Antibody mutants against a Clostridium calycin-like protein

The target was a calycin-like domain-containing protein from Clostridium, possibly a single domain of it.

Target sequence: MKKKAIITVDSSVLNDEEDLIGVVTPGEFYKIDDGFKVEYEETQLSGMEGTKTTIIIREKSFDLIREGTTETKMEFQSNVTTVSMYKTPYGILDVNIHTKKLDINVNENGGSISAIYMLEIGEQPAIKTNLTINIKAD

Starting antibody Fv, numbered sequentially along each chain: VH: QVQLVQSGAEVKKPGSSVKVSCKASGYTISKEAVHWVRQAPGQGLEWIGYINPKYGRIEYNQNFKDKATITADESTNTAYMELSSLRSEDTAFYFCARGDFYLFYWGQGTTVTVSS VL: DIQLTQSPSSLSASVGDRVTMSCKSSQSLSFFDFGMDPLAWYQQKPGKAPKLLIYWASTLHSGVPSRFSGSGSGTDFTLTISSLQPEDIATYYCHQALFTQTFGGGTKLEIK

This is the structural model for those sequences.
Amino acid sequence: MKKKAIITVDSSVLNDEEDLIGVVTPGEFYKIDDGFKVEYEETQLSGMEGTKTTIIIREKSFDLIREGTTETKMEFQSNVTTVSMYKTPYGILDVNIHTKKLDINVNENGGSISAIYMLEIGEQPAIKTNLTINIKAD
Amino acid sequence: QVQLVQSGAEVKKPGSSVKVSCKASGYTISKEAVHWVRQAPGQGLEWIGYINPKYGRIEYNQNFKDKATITADESTNTAYMELSSLRSEDTAFYFCARGDFYLFYWGQGTTVTVSS
Amino acid sequence: DIQLTQSPSSLSASVGDRVTMSCKSSQSLSFFDFGMDPLAWYQQKPGKAPKLLIYWASTLHSGVPSRFSGSGSGTDFTLTISSLQPEDIATYYCHQALFTQTFGGGTKLEIK
Repeated sequence: MKKKAIITVDSSVLNDEEDLIGVVTPGEFYKIDDGFKVEYEETQLSGMEGTKTTIIIREKSFDLIREGTTETKMEFQSNVTTVSMYKTPYGILDVNIHTKKLDINVNENGGSISAIYMLEIGEQPAIKTNLTINIKAD
Repeated sequence: QVQLVQSGAEVKKPGSSVKVSCKASGYTISKEAVHWVRQAPGQGLEWIGYINPKYGRIEYNQNFKDKATITADESTNTAYMELSSLRSEDTAFYFCARGDFYLFYWGQGTTVTVSS
Repeated sequence: DIQLTQSPSSLSASVGDRVTMSCKSSQSLSFFDFGMDPLAWYQQKPGKAPKLLIYWASTLHSGVPSRFSGSGSGTDFTLTISSLQPEDIATYYCHQALFTQTFGGGTKLEIK
């Protein structure tokens, strides 16, 4: 049921192509009742060493869950704003995720997720971000 | 429109305590963290700690855990920092600043002078 | 704890000069979920509170003159003043803006 997979996660701030952050990592991918699940360990490359990441993928939404040294649940659904408590080793803050565009193409063999969202921390100016997740299952 | 107005200068004897206030206007103090920053004469900026009233969280620089006590009063929209067991080395400017991440707004500073 | 090392500690330049100063972090400030490095630059004029210039390493705060710019990522960051003006006499601090806040030691800028 669980498949080995290569998970590629890329993030960039829109209109600033030089600030791309990307991670390629081994992980697990499998079907669940209403979608798919991805699981992998974060490394120093993402700044979240000691964090396990779970992605729960549904037809029109996904959740990005971090557990360990970073603890949060970021919920992405087109034209929805969500608020989560974001815990790091250094402190706790509110983050707002407003998903502008979401494109999910995932099946039993893997696929891709593309999201454009606004990230807002407290009352500070928002950041417009492009996130892509590619899942290459065995 | 956001302003942070601090209490006035203090002259204190060694061994006493001082409480500096930081009154906010233009926003509700429970919405963002209030930080405290020290600057000794001729020196750089040193973070003391913050209070985030929304989550009831208080964090201190380890160097200030036994020196500073940070509180907030939402009914008066005011944050406080109390310094205990004052020593001459505590002579400095003390700033409050607002932000969960970046310190966009700063108070004008409060001079605390500790001398015998 | 993250340490920020600024260099030089003091700097003297003429009006109109291009000025650069450095901030080096003891560990990478890259943080995937934020998409940008959480480093800020503050200006402090003598006798005044600090004032935010740049956040997210390179984003200019509203009302700050366009001659100021920030660059860098990971562990190495630079503040640049493209054409120094008399009113730019100040000490400049970098600051990692996550949680257990850390300031650099400052770069004092003087004009010849």

All structures and binding outcomes described here were predicted by computation, and none was measured in an experiment.

1. Heavy-chain G99->P made the antibody less likely to bind, by the model. The glycine, in CDR-H3, had no lasting contact with the target, and the mutant could not be placed with confidence, so contacts did not explain the result. Proline restricts the backbone far more than glycine does, and it may have distorted a loop whose neighboring residues met target E123 and Q124. The starting design remained the incumbent, the best design so far.

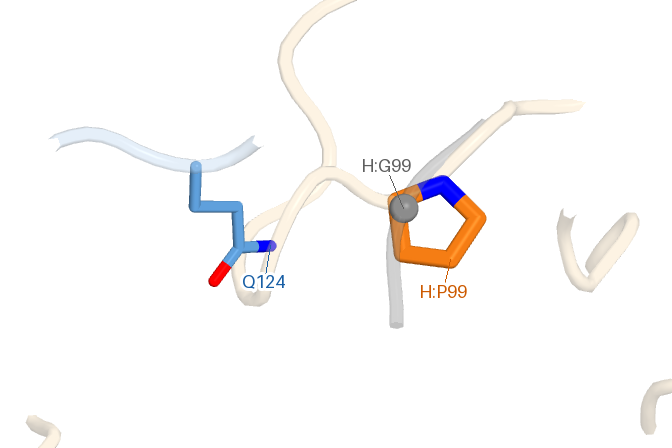
Heavy-chain G99->P is laid onto the earlier design's pose near target Q124, with the old side chain in gray, the new one in orange and target residues in blue. The close-ups each come from a single predicted structure, whose polar contacts are dashed; the discussion ignores those that don't recur across predictions.

2. With light-chain F31->H, predicted binding was improved. The phenylalanine in CDR-L1 had rested against target G47, M48 and Y86, and the histidine kept G47 and M48 but no longer reached Y86. Elsewhere, light-chain D33 lost touch with target M74, and heavy-chain R57 came near the similarly charged target K87. None of these changes accounted for a gain, although a smaller, more polar ring may have sat more comfortably beside the target's loop. The mutant became the incumbent.

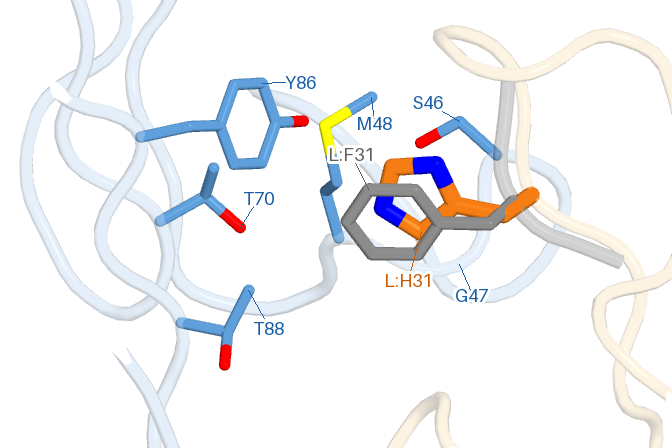
Light-chain F31->H is shown with target G47, M48 and Y86.

3. Light-chain D33->P + F99->W was strongly disfavored by the calculation. The aspartate in CDR-L1 had formed a salt bridge with target R66 and a hydrogen bond with Y86, while also touching M48. The phenylalanine in CDR-L3 had leaned on target Y90. The mutant had no reliable binding geometry, so its contacts could not be read. Proline can supply neither the charge nor the side-chain hydrogen bond of aspartate, which made it a plausible cause, but the bulkier tryptophan could also have contributed. Both swaps were dropped.

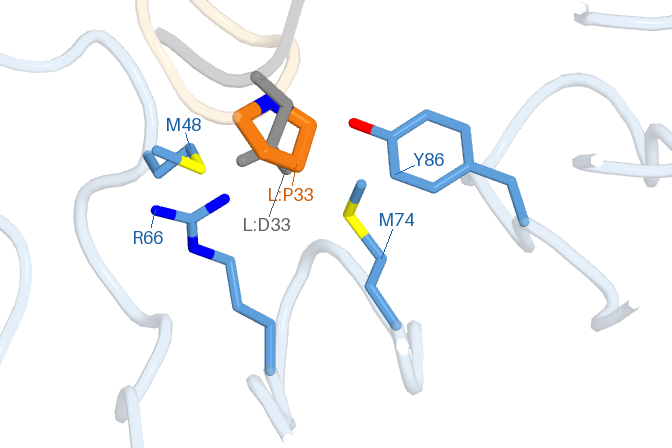
Light-chain D33->P is shown with target M48, R66, M74 and Y86.

4. Predicted binding was essentially unchanged by heavy-chain K31->R + light-chain F99->K. In CDR-H1, the lysine had made a salt bridge with target E123, whereas the arginine found no regular partner. In CDR-L3, the phenylalanine's contact with target Y90 gave way to a lysine that only grazed Y90 and Q44. Heavy-chain R57 and light-chain T59 picked up target K87 and P125, respectively, while light-chain M36 and W56 lost V13 and I127. Either the original side chains mattered little or the gains and losses canceled. The incumbent stood.

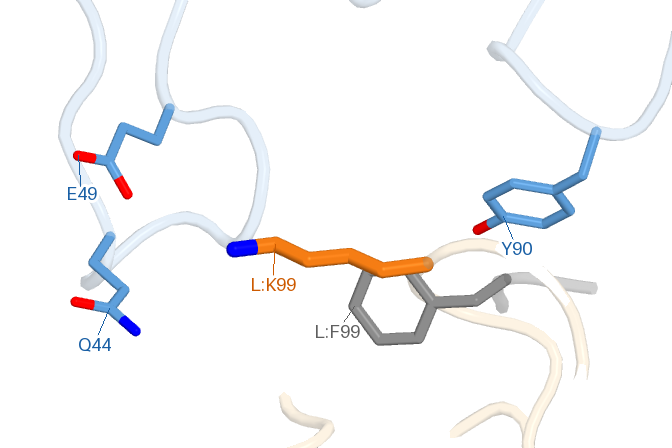
Light-chain F99->K is shown with target Q44, E49 and Y90.

5. Light-chain F32->Y was expected neither to help nor to hurt appreciably. The phenylalanine in CDR-L1 had occupied a largely nonpolar site, touching target V9, D10, S11, I21, S46 and L131, with a main-chain hydrogen bond to S46. Tyrosine kept that bond, gave up D10 and L131, and reached target V23, E42, M48 and R66. It also gained hydrogen bonds to target Y40 and E42 and one through the backbone with S11. A buried hydroxyl must first shed its water, and that cost may have offset the new bonds. The swap was not kept.

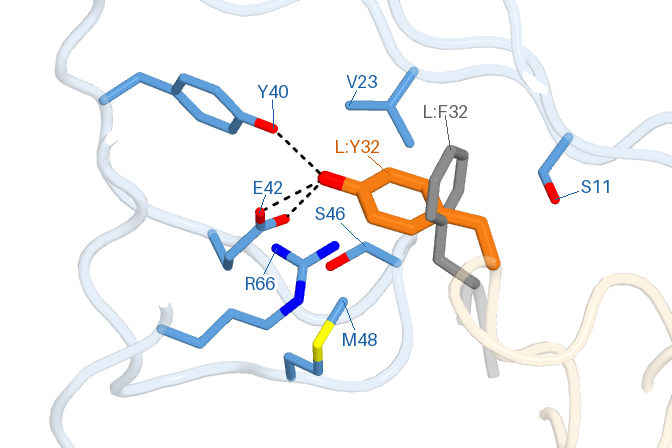
Light-chain F32->Y is shown with target S11, V23, Y40, E42 and S46.

6. The predicted effect of light-chain T100->G was positive. The threonine in CDR-L3 had pressed against target Y90, and the glycine only brushed it. Since no contact was gained, the benefit had to be inferred: removing a branched side chain may have left more room for the target's ring or let the antibody loop relax. This mutant replaced the incumbent.

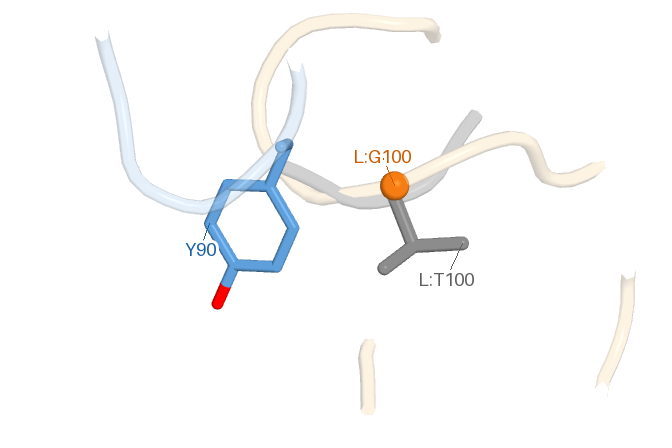
Light-chain T100->G is shown with target Y90.

7. Heavy-chain E32->Y was favored by the calculation. The glutamate in CDR-H1 had hydrogen-bonded to the backbone of target E123, but in doing so had brought like charges together. Tyrosine still lay against E123 and carried no charge, so relief of repulsion was a reasonable explanation. It was not a complete one, because heavy-chain D100 took over the backbone bond and itself came close to the charge of E123. Light-chain W56 also lost contact with target I127. The tyrosine was carried forward.

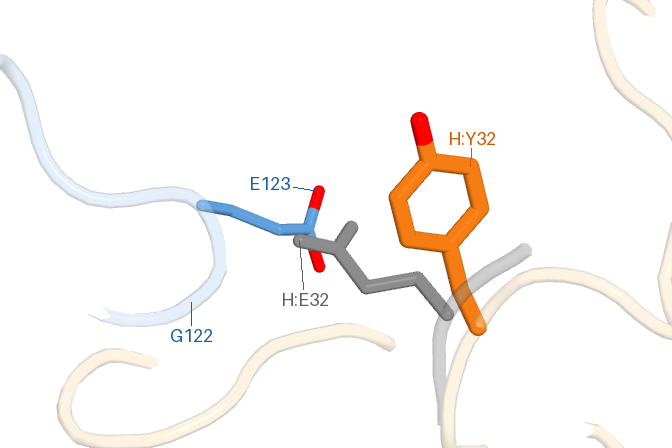
Heavy-chain E32->Y is shown with target G122 and E123.

8. The model judged heavy-chain R57->H + light-chain Q101->Y more likely to bind. The arginine in CDR-H2 had touched target G91 and I92 while lying near the positive charge of K87. Histidine, shorter and mostly neutral, kept I92 without that repulsion. At light-chain position 101, in CDR-L3, neither residue held a consistent contact at this stage. Heavy-chain Y50 now met target G91, and heavy-chain D100 met G122. Removing the charge conflict may have helped, but the two swaps were not tested apart. Both entered the incumbent.

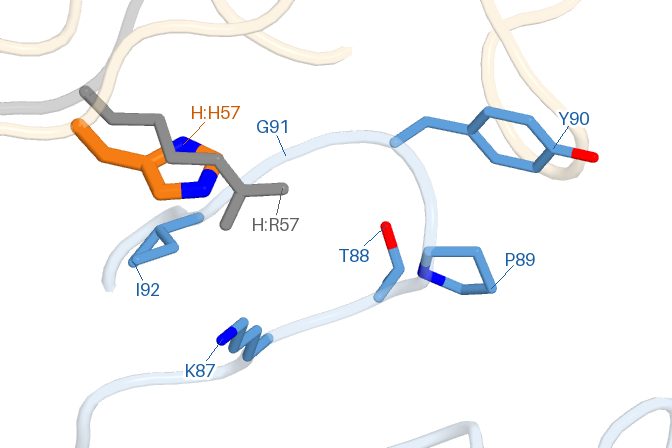
Heavy-chain R57->H is shown with target K87, G91 and I92.

9. Heavy-chain R98->N sharply reduced predicted binding. The arginine, at the base of CDR-H3, had formed a salt bridge with target E123, and the short, neutral asparagine did not engage the target. Nearby, heavy-chain D100 lost both its contact with target L93 and its hydrogen bond to the E123 backbone. The arginine therefore seemed to do more than pair with a charge, perhaps also making it tolerable for D100 to sit so near E123. It was retained.

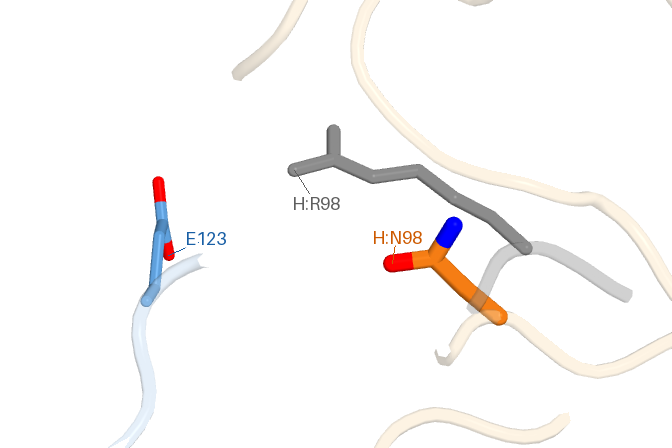
Heavy-chain R98->N is shown with target E123.

10. Heavy-chain F101->G was expected to hurt. The phenylalanine in CDR-H3 had covered target L93 and I121, whereas glycine made only glancing contact with Q124. Heavy-chain D100 again lost target L93 and its bond to the E123 backbone. Deleting the side chain probably uncovered a hydrophobic patch and loosened the surrounding loop. The incumbent was unchanged.

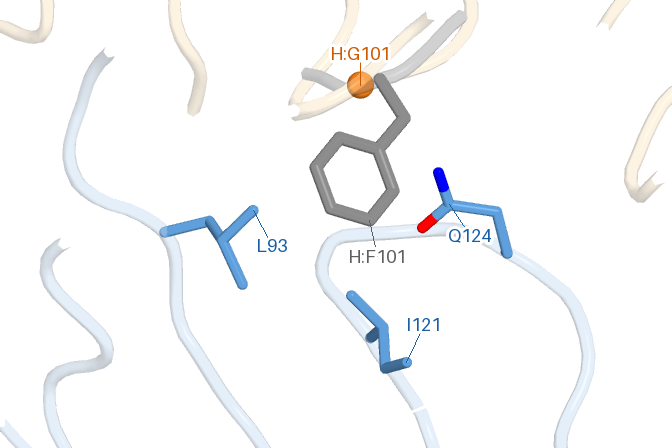
Heavy-chain F101->G is shown with target L93, I121 and Q124.

11. For light-chain D33->G, the predicted effect was strongly negative. The salt bridge to target R66 and the hydrogen bond to Y86 both disappeared, leaving only faint contact with those residues, S46 and M48. This swap isolated the position that had been changed alongside another in mutant 3. Glycine and proline have opposite effects on backbone freedom, yet both mutants fared very poorly, which pointed to the missing carboxylate as a shared cause. The aspartate stayed.

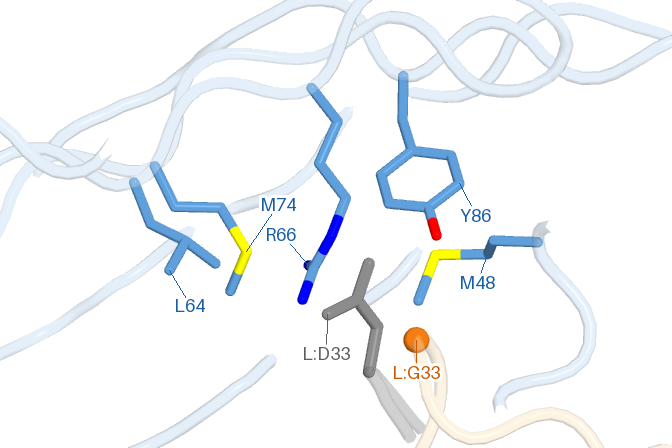
Light-chain D33->G is shown with target M48, R66 and Y86.

12. Light-chain F32->L + F99->K improved predicted binding. Leucine kept the contacts with target V9, S11, I21 and S46, including the main-chain bond to S46. It traded D10 and L131 for V23 and added a backbone hydrogen bond with S11. The lysine left target Y90 and merely skimmed P89, while heavy-chain D100 gained a backbone hydrogen bond with Y90. Leucine may have fitted the nonpolar site without the cost of burying the hydroxyl seen in mutant 5. However, the lysine had previously been tried only in another pair, so the credit could not be divided. The double mutant became the incumbent.

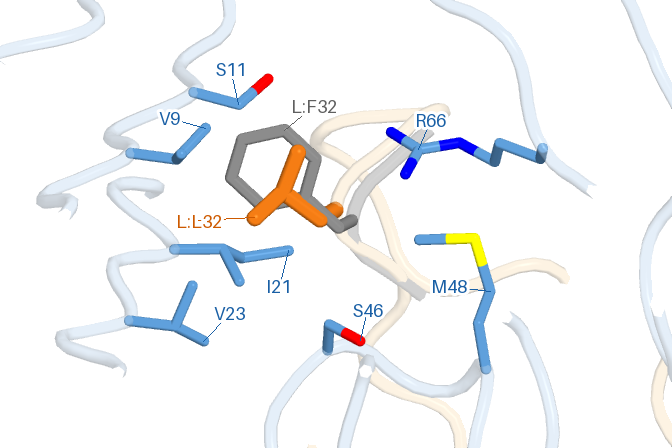
Light-chain F32->L is shown with target V9, S11, I21, V23 and S46.

13. Heavy-chain F101->L left predicted binding about where it was. In the incumbent, the phenylalanine touched target Y90, L93 and I121, while leucine held only L93. Heavy-chain Y50 also lost contact with target Y90. Set beside the glycine of mutant 10, this suggested that the position needed a hydrophobic side chain able to reach L93, but not necessarily an aromatic one. With no clear gain, phenylalanine was kept.

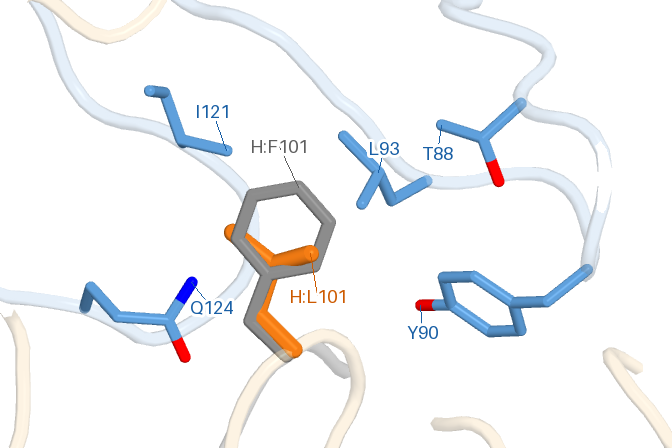
Heavy-chain F101->L is shown with target Y90, L93 and I121.

14. Heavy-chain Y55->L + light-chain L32->K was far less likely to bind, by the model. In CDR-H2, leucine stayed against target I92 and D94 and reached L93, but lacked the tyrosine's contact with M85 and its hydrogen bond to D94. In CDR-L1, lysine kept the backbone bonds and gained a salt bridge with target E42 and a hydrogen bond with Y40. It also lost I21 and placed a positive charge close to target R66. Although light-chain K99 now touched target Y90, heavy-chain H35 and Y50 withdrew from it, and heavy-chain N52 lost its bond to the target I92 backbone. A charge in a largely nonpolar site and a loosened CDR-H2 could each have been costly. Neither swap was carried forward.

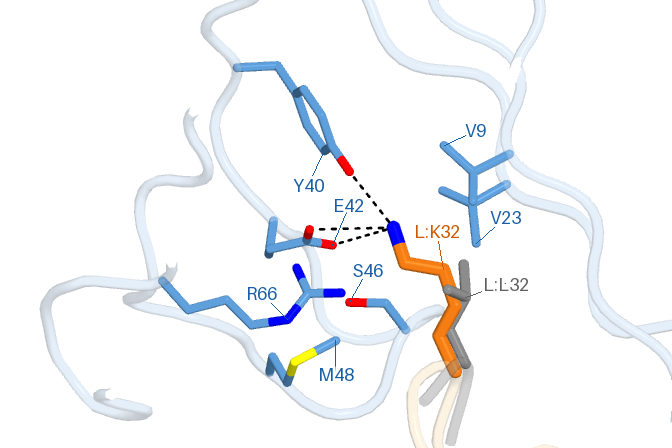
Light-chain L32->K is shown with target V9, V23, Y40, E42 and R66.

15. The calculation heavily disfavored heavy-chain D100->K. The aspartate in CDR-H3 had sat near the like charge of target E123, but had made a backbone hydrogen bond with Y90 and a hydrogen bond to the E123 backbone. Lysine still touched target L93 and G122, yet lost both bonds and formed no salt bridge with E123. Heavy-chain H35 and light-chain A97 also lost target Y90. The aspartate's bonds, and the loop shape they probably supported, appeared to outweigh its charge conflict. The incumbent held.

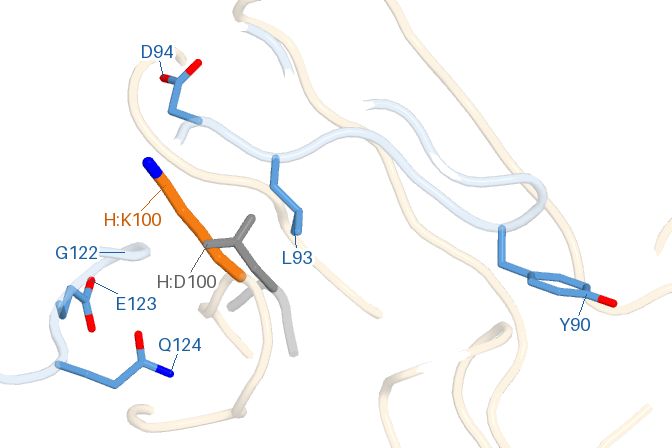
Heavy-chain D100->K is shown with target Y90, L93, G122 and E123.

The best design overall was mutant 12, which had a confidently modelled interface and was predicted to bind far better than the starting antibody. It carried heavy-chain E32->Y + R57->H and light-chain F31->H + F32->L + F99->K + T100->G + Q101->Y.

Final sequence: VH: QVQLVQSGAEVKKPGSSVKVSCKASGYTISKYAVHWVRQAPGQGLEWIGYINPKYGHIEYNQNFKDKATITADESTNTAYMELSSLRSEDTAFYFCARGDFYLFYWGQGTTVTVSS VL: DIQLTQSPSSLSASVGDRVTMSCKSSQSLSHLDFGMDPLAWYQQKPGKAPKLLIYWASTLHSGVPSRFSGSGSGTDFTLTISSLQPEDIATYYCHQALKGYTFGGGTKLEIK

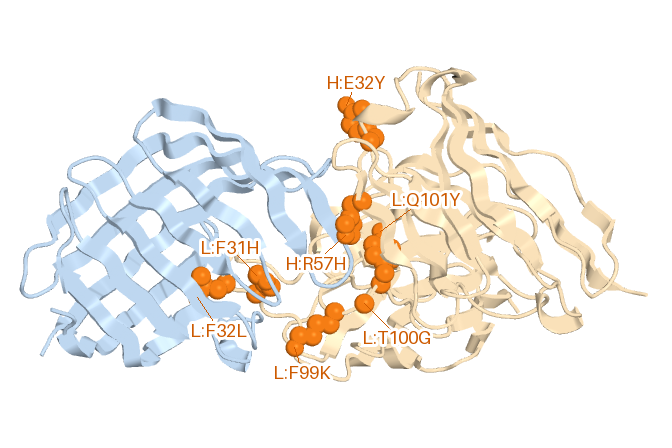
The whole final complex is shown with the target in pale blue, the antibody in pale orange and the side chains that differ from the start as orange spheres.

The predictions favored a binder anchored by a few well-placed charges. Light-chain position 33 called for aspartate, paired with target R66 and Y86. Around target E123, the preferred arrangement was arginine at heavy-chain 98, a hydrogen-bonding aspartate at heavy-chain 100 and a neutral tyrosine at heavy-chain 32.

Nonpolar side chains were favored between these anchors. Heavy-chain 101 needed enough bulk to cover target L93, which either phenylalanine or leucine supplied. At light-chain 32, the best design placed leucine among target V9, I21 and V23, and aromatic rings were tolerated there. Histidine suited light-chain 31, and glycine suited light-chain 100. In the final model, target Y90 was surrounded by residues from both chains, including heavy-chain H35 and Y50 and light-chain Y101, while heavy-chain K54 and Y55 held target D94.

The predictions argued against stripping the anchoring side chains and against proline at heavy-chain 99. With less certainty, since the swaps came in pairs, they also discouraged positive charge near target R66 or K87 and the loss of heavy-chain Y55. Extra polar contacts did not ensure a predicted gain, and removing a like-charge pair was disfavored when it cost the hydrogen bonds of heavy-chain D100.